Antibody recognition of the transcriptional regulator Nlp

The target was the DNA-binding regulator Nlp of an unclassified Candidatus Accumulibacter, or possibly one domain of it: MEPADIQCALKKARTSQAEIARKLGVSPTTVTYVVTGKSTSRRIATAIAAATGLTLDVLWPGRYSTPKETA

The starting binder was an antibody Fv: VH: QVQLVQSGAEVKKPGASVKVSCKASGYTSTNSIVSWVRQAPGQGIEWMGWIYPDIGFTNYAQKVQGRVTMTTDRSTSTAYMDLRSLRSDDTAVYYCARYRVSDYDGSLTPYDKEVWGQGTTVTVSS VL: DVVMTQSPLSLPVTLGQPASISCRSSQSLLQLDGQNRLNWFQQRPGQSPRRLIYKASNRDSGVPDRFSGSGSGTDFTLKISRVEAEDVGFYYCMQNLGSTFTFGGGTKVEIK

Predicted starting complex, target first:
Amino acid sequence: MEPADIQCALKKARTSQAEIARKLGVSPTTVTYVVTGKSTSRRIATAIAAATGLTLDVLWPGRYSTPKETA
Amino acid sequence: QVQLVQSGAEVKKPGASVKVSCKASGYTSTNSIVSWVRQAPGQGIEWMGWIYPDIGFTNYAQKVQGRVTMTTDRSTSTAYMDLRSLRSDDTAVYYCARYRVSDYDGSLTPYDKEVWGQGTTVTVSS
Amino acid sequence: DVVMTQSPLSLPVTLGQPASISCRSSQSLLQLDGQNRLNWFQQRPGQSPRRLIYKASNRDSGVPDRFSGSGSGTDFTLKISRVEAEDVGFYYCMQNLGSTFTFGGGTKVEIK
Repeated sequence: MEPADIQCALKKARTSQAEIARKLGVSPTTVTYVVTGKSTSRRIATAIAAATGLTLDVLWPGRYSTPKETA
Repeated sequence: QVQLVQSGAEVKKPGASVKVSCKASGYTSTNSIVSWVRQAPGQGIEWMGWIYPDIGFTNYAQKVQGRVTMTTDRSTSTAYMDLRSLRSDDTAVYYCARYRVSDYDGSLTPYDKEVWGQGTTVTVSS
Repeated sequence: DVVMTQSPLSLPVTLGQPASISCRSSQSLLQLDGQNRLNWFQQRPGQSPRRLIYKASNRDSGVPDRFSGSGSGTDFTLKISRVEAEDVGFYYCMQNLGSTFTFGGGTKVEIK
């Protein structure tokens, strides 16, 4: 999806990038970078997927196909 | 073989708080969602919220927003639901449910088996 | 908010006969991944709810094959091919389209 489509999906889910940031305890800029694809964060991307009901591959095709590394 | 065991029945006065626990026994899966619902006497099921512990993310139903906090304690495999400023219409049986989600998916679409706690009766009366 | 409407509210059935419960949503539950965000739950008298079906048609582990789910978009059906005595109780549909969930009002299944 394009960044604008992701932002629209968040709005339809009655949330926002700022609300995601607040809930995760990260800066709004950090969330924006993940939405636009300027950086990657499986934690932030998973929160956006959970909030919108969309999959990671729908949101960011091919970016998160690798399983998360063990902690 | 996962079982969820909830804390015992509670009787509270209006204005008080209640904290219901939900302990997983048996196999404990990471990447699980814990959802909380309630059922008032003779009524249907009402969703209250969920917690996604692996990412530290929660979402609450609008009706209880501002009065509820959902947390987990990883060391004890226990989820908690804390409901504050209780009213008589909070009288219900409270249930927790746990299910796994995909590492690839991130959505709240559960994979396989969902497991439920036995319920916790909370009575709010003057 | 997505509104979930079930019918009938009460369903008296004869043992060994089929039963059908309808669920309708106020908006499409079909997500961009091609999957419907619709679940079916059973609650026997005095028991916790139990999920039967997820993604409209997938049986949960340990659910008998006499239970089947169908439908897409806004109209969904739970079918019991041959009702057994243990199937008495309440049945609920639930949507998980986004991050908030909504249950239908329930359908009581009872033996005639």

Residues are numbered sequentially along each chain. Those of the antibody carry HC or LC, for heavy or light chain, and unprefixed residues belong to the target. All structures and binding effects were predicted from modelled interfaces, and none was measured.

The site combined helices and loops. In the starting model, CDR-H2 covered a largely nonpolar helical patch comprising I20, L24, T46, A47, A50 and A51, flanked by K23 and R43. CDR-L1 lay along the loop at G53, L54 and T55, CDR-L3 met A51, and CDR-H3 reached R42, L56 and the stretch around S65. Each trial mutated the best design so far, the incumbent, and was compared with it.

Trial 1. HC D54W in CDR-H2, together with HC L108N in CDR-H3, was predicted to be tolerated. The aspartate had made no stable contact, whereas the tryptophan packed against R42, as broad aromatic rings often do with arginine. The polar asparagine, however, gave up the leucine's packing on A50. The pose shifted, bringing CDR-L1 to A9 and M1 and costing it a hydrogen bond to G53. Gains and losses may have cancelled, and the starting design remained the incumbent.

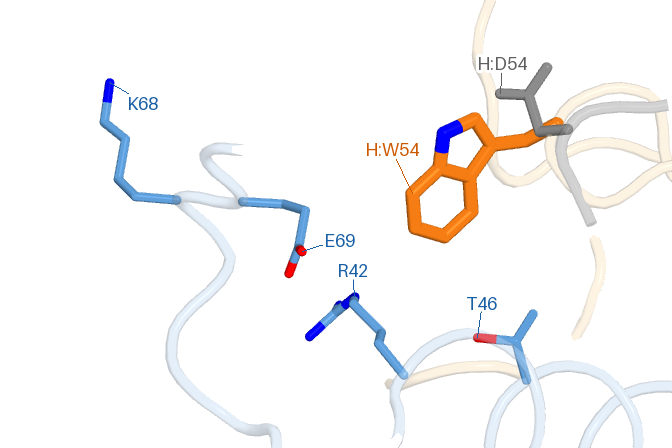
HC D54W near R42, T46, K68 and E69, with the old side chain gray, the new one orange and target residues blue. In every panel, a dashed line is a polar contact in that particular model; a bond that most other predictions lack is treated as absent in the text.

Trial 2. HC T109Q in CDR-H3 was predicted to be neutral. The threonine had no lasting contact with the target, and the longer glutamine only grazed T55. The position seemed too peripheral for this exchange of polar side chains to matter, and the mutation was not kept.

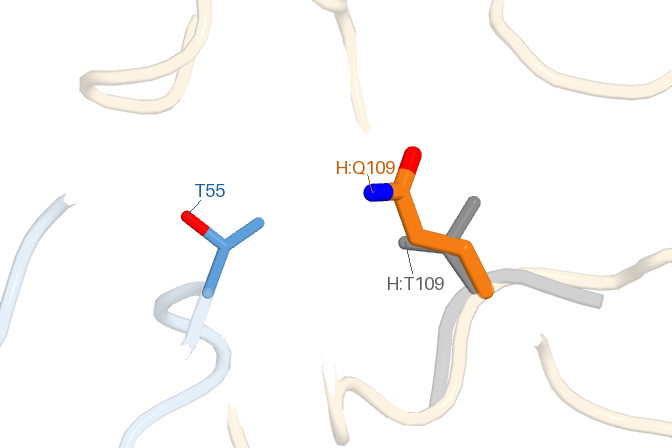
HC T109Q beside T55.

Trial 3. For HC S29F in CDR-H1, the prediction was damaging. Neither side chain engaged the target, yet the pose moved: HC I55 lost its backbone hydrogen bond to R43, and HC F57 left A50 and A51, while new contacts formed elsewhere. The bulky ring may have acted indirectly, by disturbing neighboring antibody loops. The serine stayed.

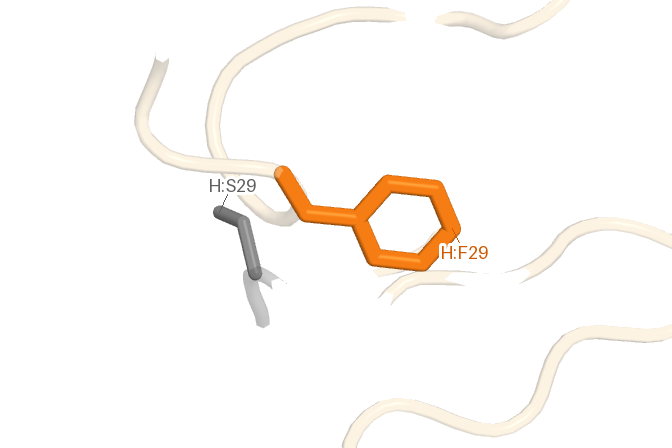
HC S29F, with no target residue close enough to be drawn.

Trial 4. HC I55L in CDR-H2 was predicted to be damaging. Leucine packed on R43, T46 and A47, just as isoleucine had, but the backbone hydrogen bond to R43 disappeared, and HC F57 lost touch with A50. The two isomers differ in where they branch, so isoleucine's particular shape may have positioned the backbone for that bond. It was retained.

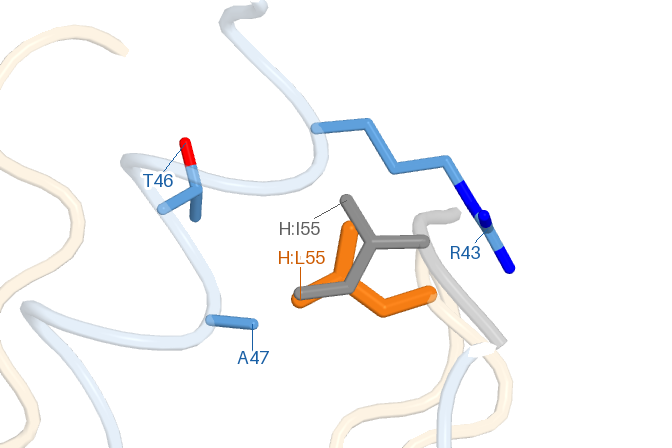
HC I55L against R43, T46 and A47.

Trial 5. The pairing of HC Y104R in CDR-H3 with LC S99G in CDR-L3 was predicted to be advantageous. The tyrosine had packed on S65 and P67, whereas the arginine merely brushed L56. The serine had packed on A51 and hydrogen-bonded to its backbone, whereas the glycine lay lightly along A50 through G53. HC F57 also lost contact with A50. These thinner contacts did not explain the gain, although glycine may have let the loop settle more comfortably. Neither mutation could be credited alone, and both entered the new incumbent.

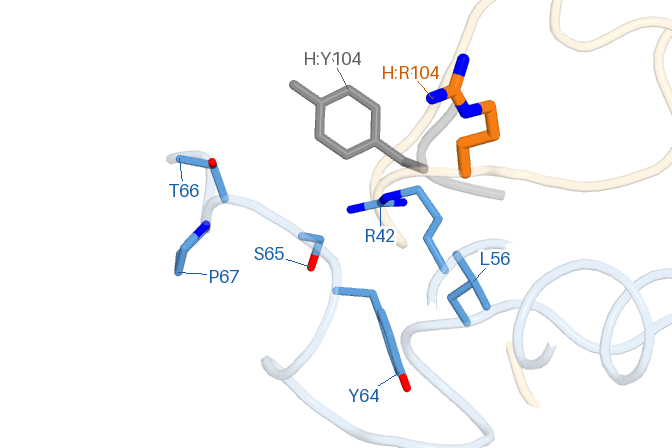
HC Y104R among R42, L56, Y64, S65, T66 and P67.

Trial 6. HC V101I in CDR-H3, combined with LC G99H, was predicted to be damaging. HC position 101 made no stable contact with either side chain. The histidine, replacing a barely engaged glycine, hydrogen-bonded to the A13 backbone and packed on T15 and A51. These additions came in a shifted pose that lost HC W50 on A50, LC L32 on L54 and the HC T58 backbone bond to K23. The ring may have been too large for the original arrangement, though the isoleucine could also have contributed. Both were discarded.

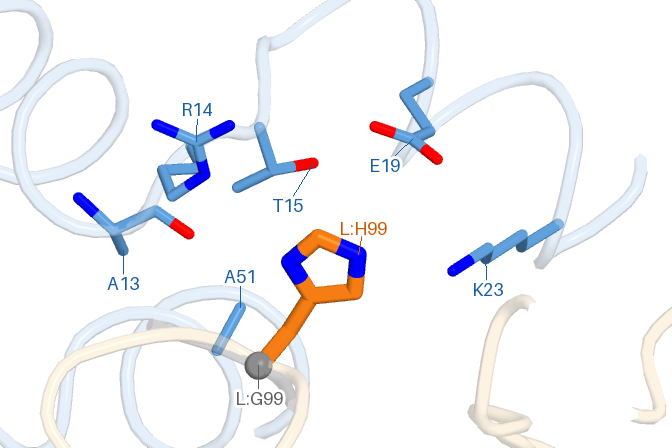
LC G99H near A13, R14, T15 and A51, with the old binder laid onto the new pose.

Trial 7. HC D105T in CDR-H3 was predicted to be tolerated. In this incumbent the aspartate rested on S65, while the threonine packed on T55 and formed a backbone-to-backbone hydrogen bond with L56. Aspartate had made those same contacts in the starting design, suggesting that they did not depend on threonine. The incumbent stood.

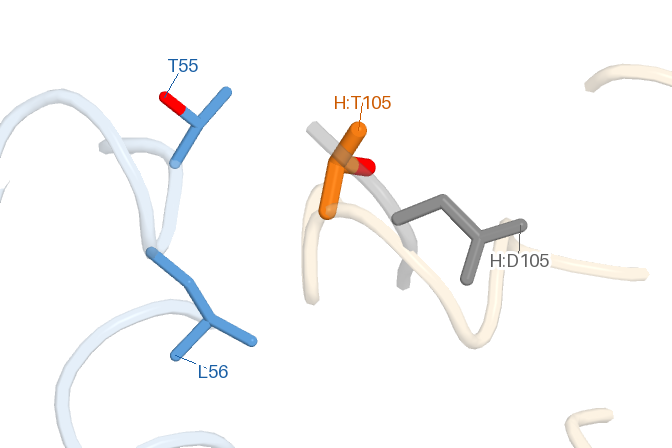
HC D105T beside T55 and L56, with the old binder laid onto the new pose.

Trial 8. Two CDR-H2 mutations, HC Y52T and HC I55W, were together predicted to be severely damaging. The tyrosine had packed on T46, and the isoleucine had fitted against R43, T46 and A47. The variant could not be placed on the target with confidence, so its contacts were unknown. Shrinking one side chain while enlarging another plausibly spoiled the fit to this helix, but their effects could not be separated. Neither was kept.

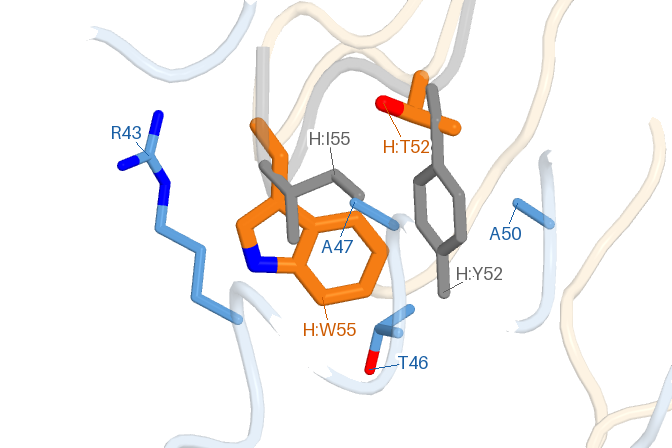
HC Y52T and HC I55W near R43, T46, A47 and A50, with the variant laid onto the earlier design's pose.

Trial 9. HC I55T, accompanied by HC S102E in CDR-H3, was predicted to be highly damaging. No reliable binding pose emerged. Threonine branches at the same carbon as isoleucine but is shorter and polar, and may have been a poor substitute against R43, T46 and A47. The serine had made no stable contact, although introducing a charge there could also have done harm. The pair was rejected.

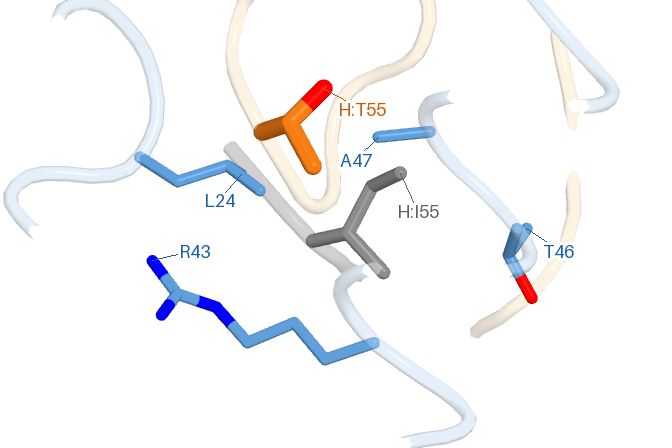
HC I55T near L24, R43, T46 and A47.

Trial 10. HC R104H and HC G106L, both in CDR-H3, were jointly predicted to be damaging. Histidine packed on L56, which arginine had only skimmed, and leucine grazed A50 where glycine had grazed D57. Hydrogen bonds formed from HC N59 to K23 and from LC R37 to G53, while HC D105 gained and LC D33 lost packing on T55. The contacts offered no clear reason for the decline, though losing glycine's flexibility might have strained the loop. The incumbent was unchanged.

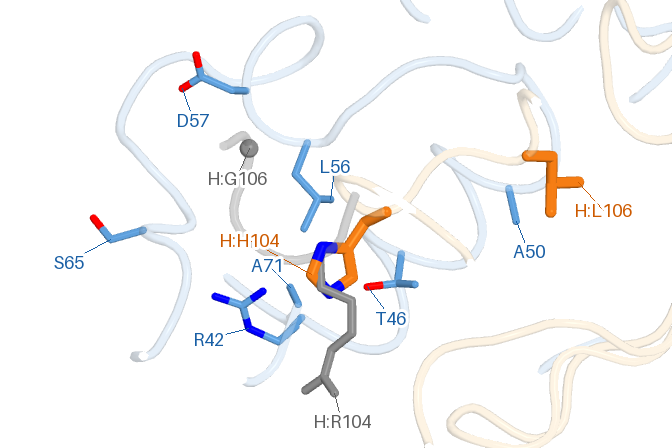
HC R104H and HC G106L near R42, T46, A50, L56, D57 and S65.

Trial 11. On its own, LC G98T in CDR-L3 was predicted to be advantageous. The glycine had scarcely reached T52 and G53, whereas threonine packed on A13 and T52. Its compact, methyl-bearing side chain probably filled spare room beside these small helical residues. Hydrogen bonds from HC N59 to K23 and from LC R37 to the G53 backbone also returned, though they had not sufficed in trial 10. This variant became the incumbent.

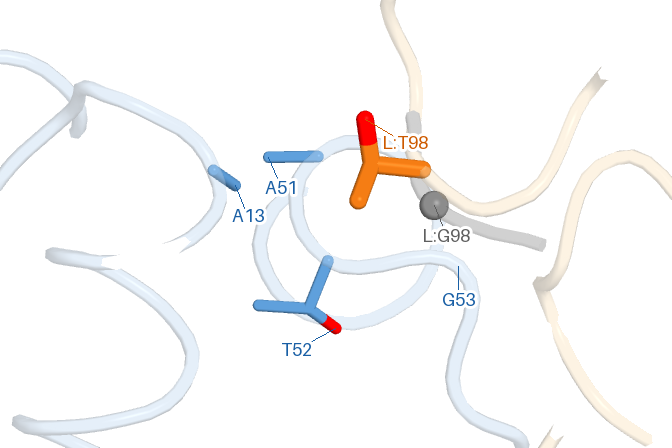
LC G98T among A13, A51, T52 and G53.

Trial 12. HC F57I in CDR-H2 was predicted to be damaging. The phenyl ring had spanned I20, K23, L24, A47 and A51, and isoleucine kept K23, L24 and A47 but no longer reached I20 or A51. Hydrophobicity alone was apparently insufficient for a patch this wide, so phenylalanine remained.

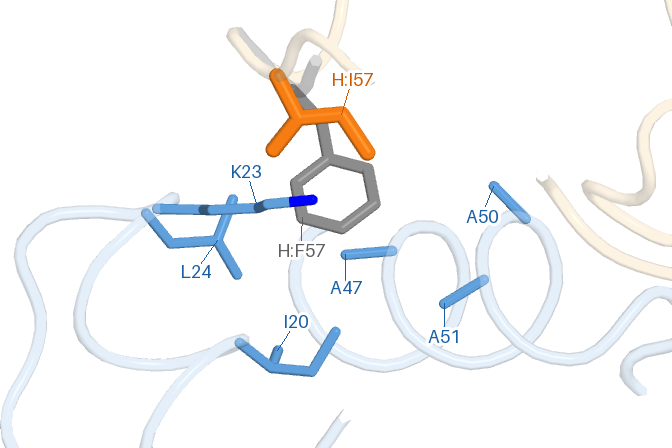
HC F57I against I20, K23, L24, A47, A50 and A51.

Trial 13. The neighboring mutation HC G56D was predicted to be tolerated. Like glycine, aspartate made only glancing contact with K23, L24 and R43. Despite the positive charges nearby, no salt bridge formed, which may explain the lack of benefit. It was not carried forward.

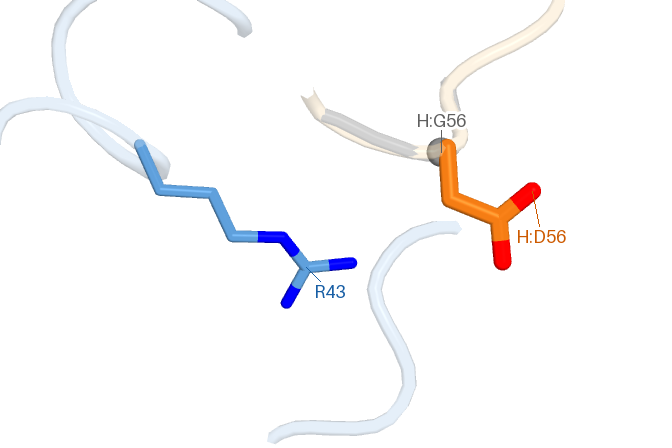
HC G56D beside R43.

Trial 14. HC D105T, now in an incumbent carrying LC T98, was again predicted to be neutral. Here both aspartate and threonine packed on T55 and bonded backbone to backbone with L56, and the variant added packing of HC S107 on T55. A main-chain bond can survive a change of side chain, and the negative charge seemed dispensable. The aspartate stayed.

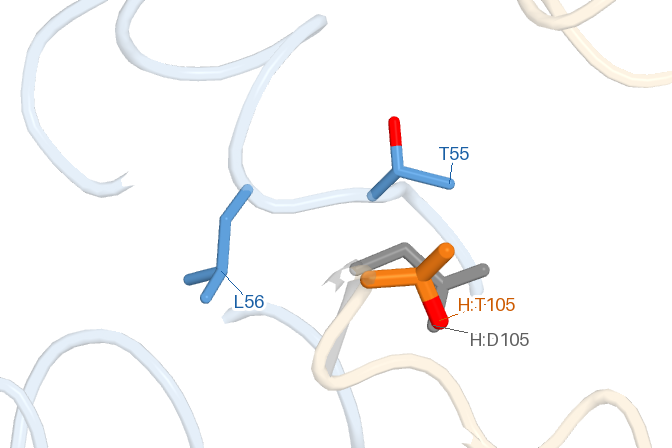
HC D105T beside T55 and L56.

Trial 15. Made together, HC D105N and LC G99P were predicted to be damaging. Asparagine lost the contacts with T55 and L56 and only brushed D57. The glycine had by now formed a backbone-to-backbone hydrogen bond with A51, which proline, rigid and lacking an amide hydrogen, gave up while packing on A13. The pose shifted, adding LC contacts at K12 and R14 but losing the same contacts with A50, L54 and K23 as in trial 6. That resemblance implicated LC position 99 without isolating it. Neither mutation was retained.

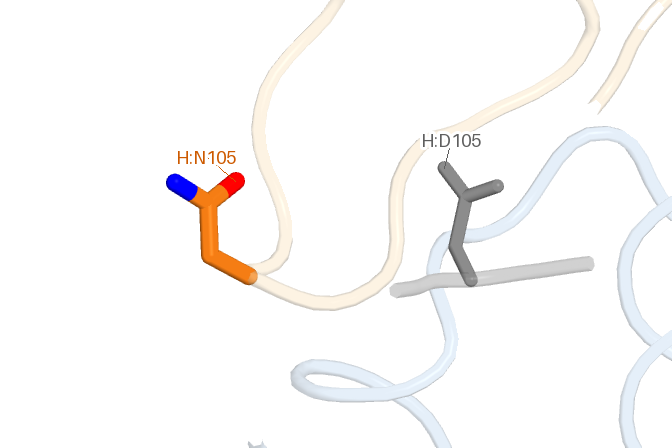
HC D105N, with the old binder laid onto the new pose and no target residue close enough to be drawn.

Trial 16. LC R37L in CDR-L1 was predicted to be severely damaging. Arginine had hydrogen-bonded to the G53 backbone, which the shorter, nonpolar leucine could only graze. Packing of LC L32 on L54 and of LC T98 on T52 vanished too, along with the bond from HC N59 to K23. The arginine therefore appeared to anchor the surrounding interface, and it was kept.

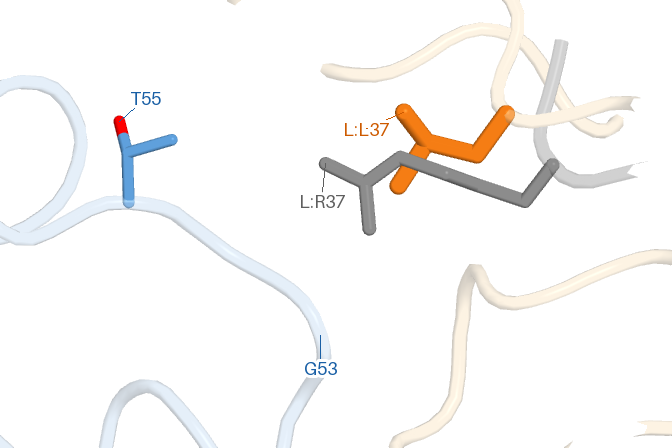
LC R37L near G53 and T55.

The best design overall was that of trial 11, carrying HC Y104R, LC S99G and LC G98T. It had a confidently modelled interface and was predicted to be far better than the start: VH: QVQLVQSGAEVKKPGASVKVSCKASGYTSTNSIVSWVRQAPGQGIEWMGWIYPDIGFTNYAQKVQGRVTMTTDRSTSTAYMDLRSLRSDDTAVYYCARYRVSDRDGSLTPYDKEVWGQGTTVTVSS VL: DVVMTQSPLSLPVTLGQPASISCRSSQSLLQLDGQNRLNWFQQRPGQSPRRLIYKASNRDSGVPDRFSGSGSGTDFTLKISRVEAEDVGFYYCMQNLTGTFTFGGGTKVEIK

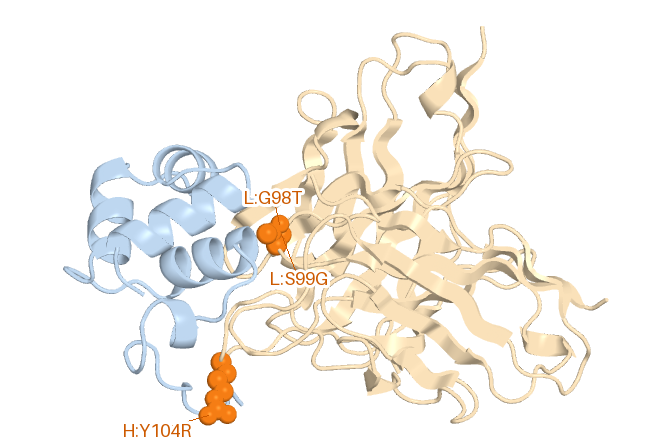
The final complex, with the target pale blue, the binder pale orange and side chains that differ from the start shown as orange spheres.

The predictions favored a binder that covered the nonpolar helical patch and hydrogen-bonded to the exposed backbone beside it. In CDR-H2, that meant a broad aromatic ring at HC F57, spanning I20 to A51, and isoleucine at HC position 55 against R43, T46 and A47, supported by HC W50 and HC Y52. On the light chain, they favored the long hydrogen-bond donor LC R37 for G53, the compact LC T98 against A13 and T52, and glycine at LC position 99 beside A51, although that glycine and HC R104 were only ever introduced together. HC position 105 accepted aspartate or threonine, and HC positions 56 and 109 tolerated polar replacements without gain. The changes to avoid were reshaping HC I55, shrinking HC F57, making LC R37 nonpolar, adding a bulky ring at HC position 29 and, less certainly, placing histidine or proline at LC position 99. New contacts that came with a displaced pose brought no predicted advantage.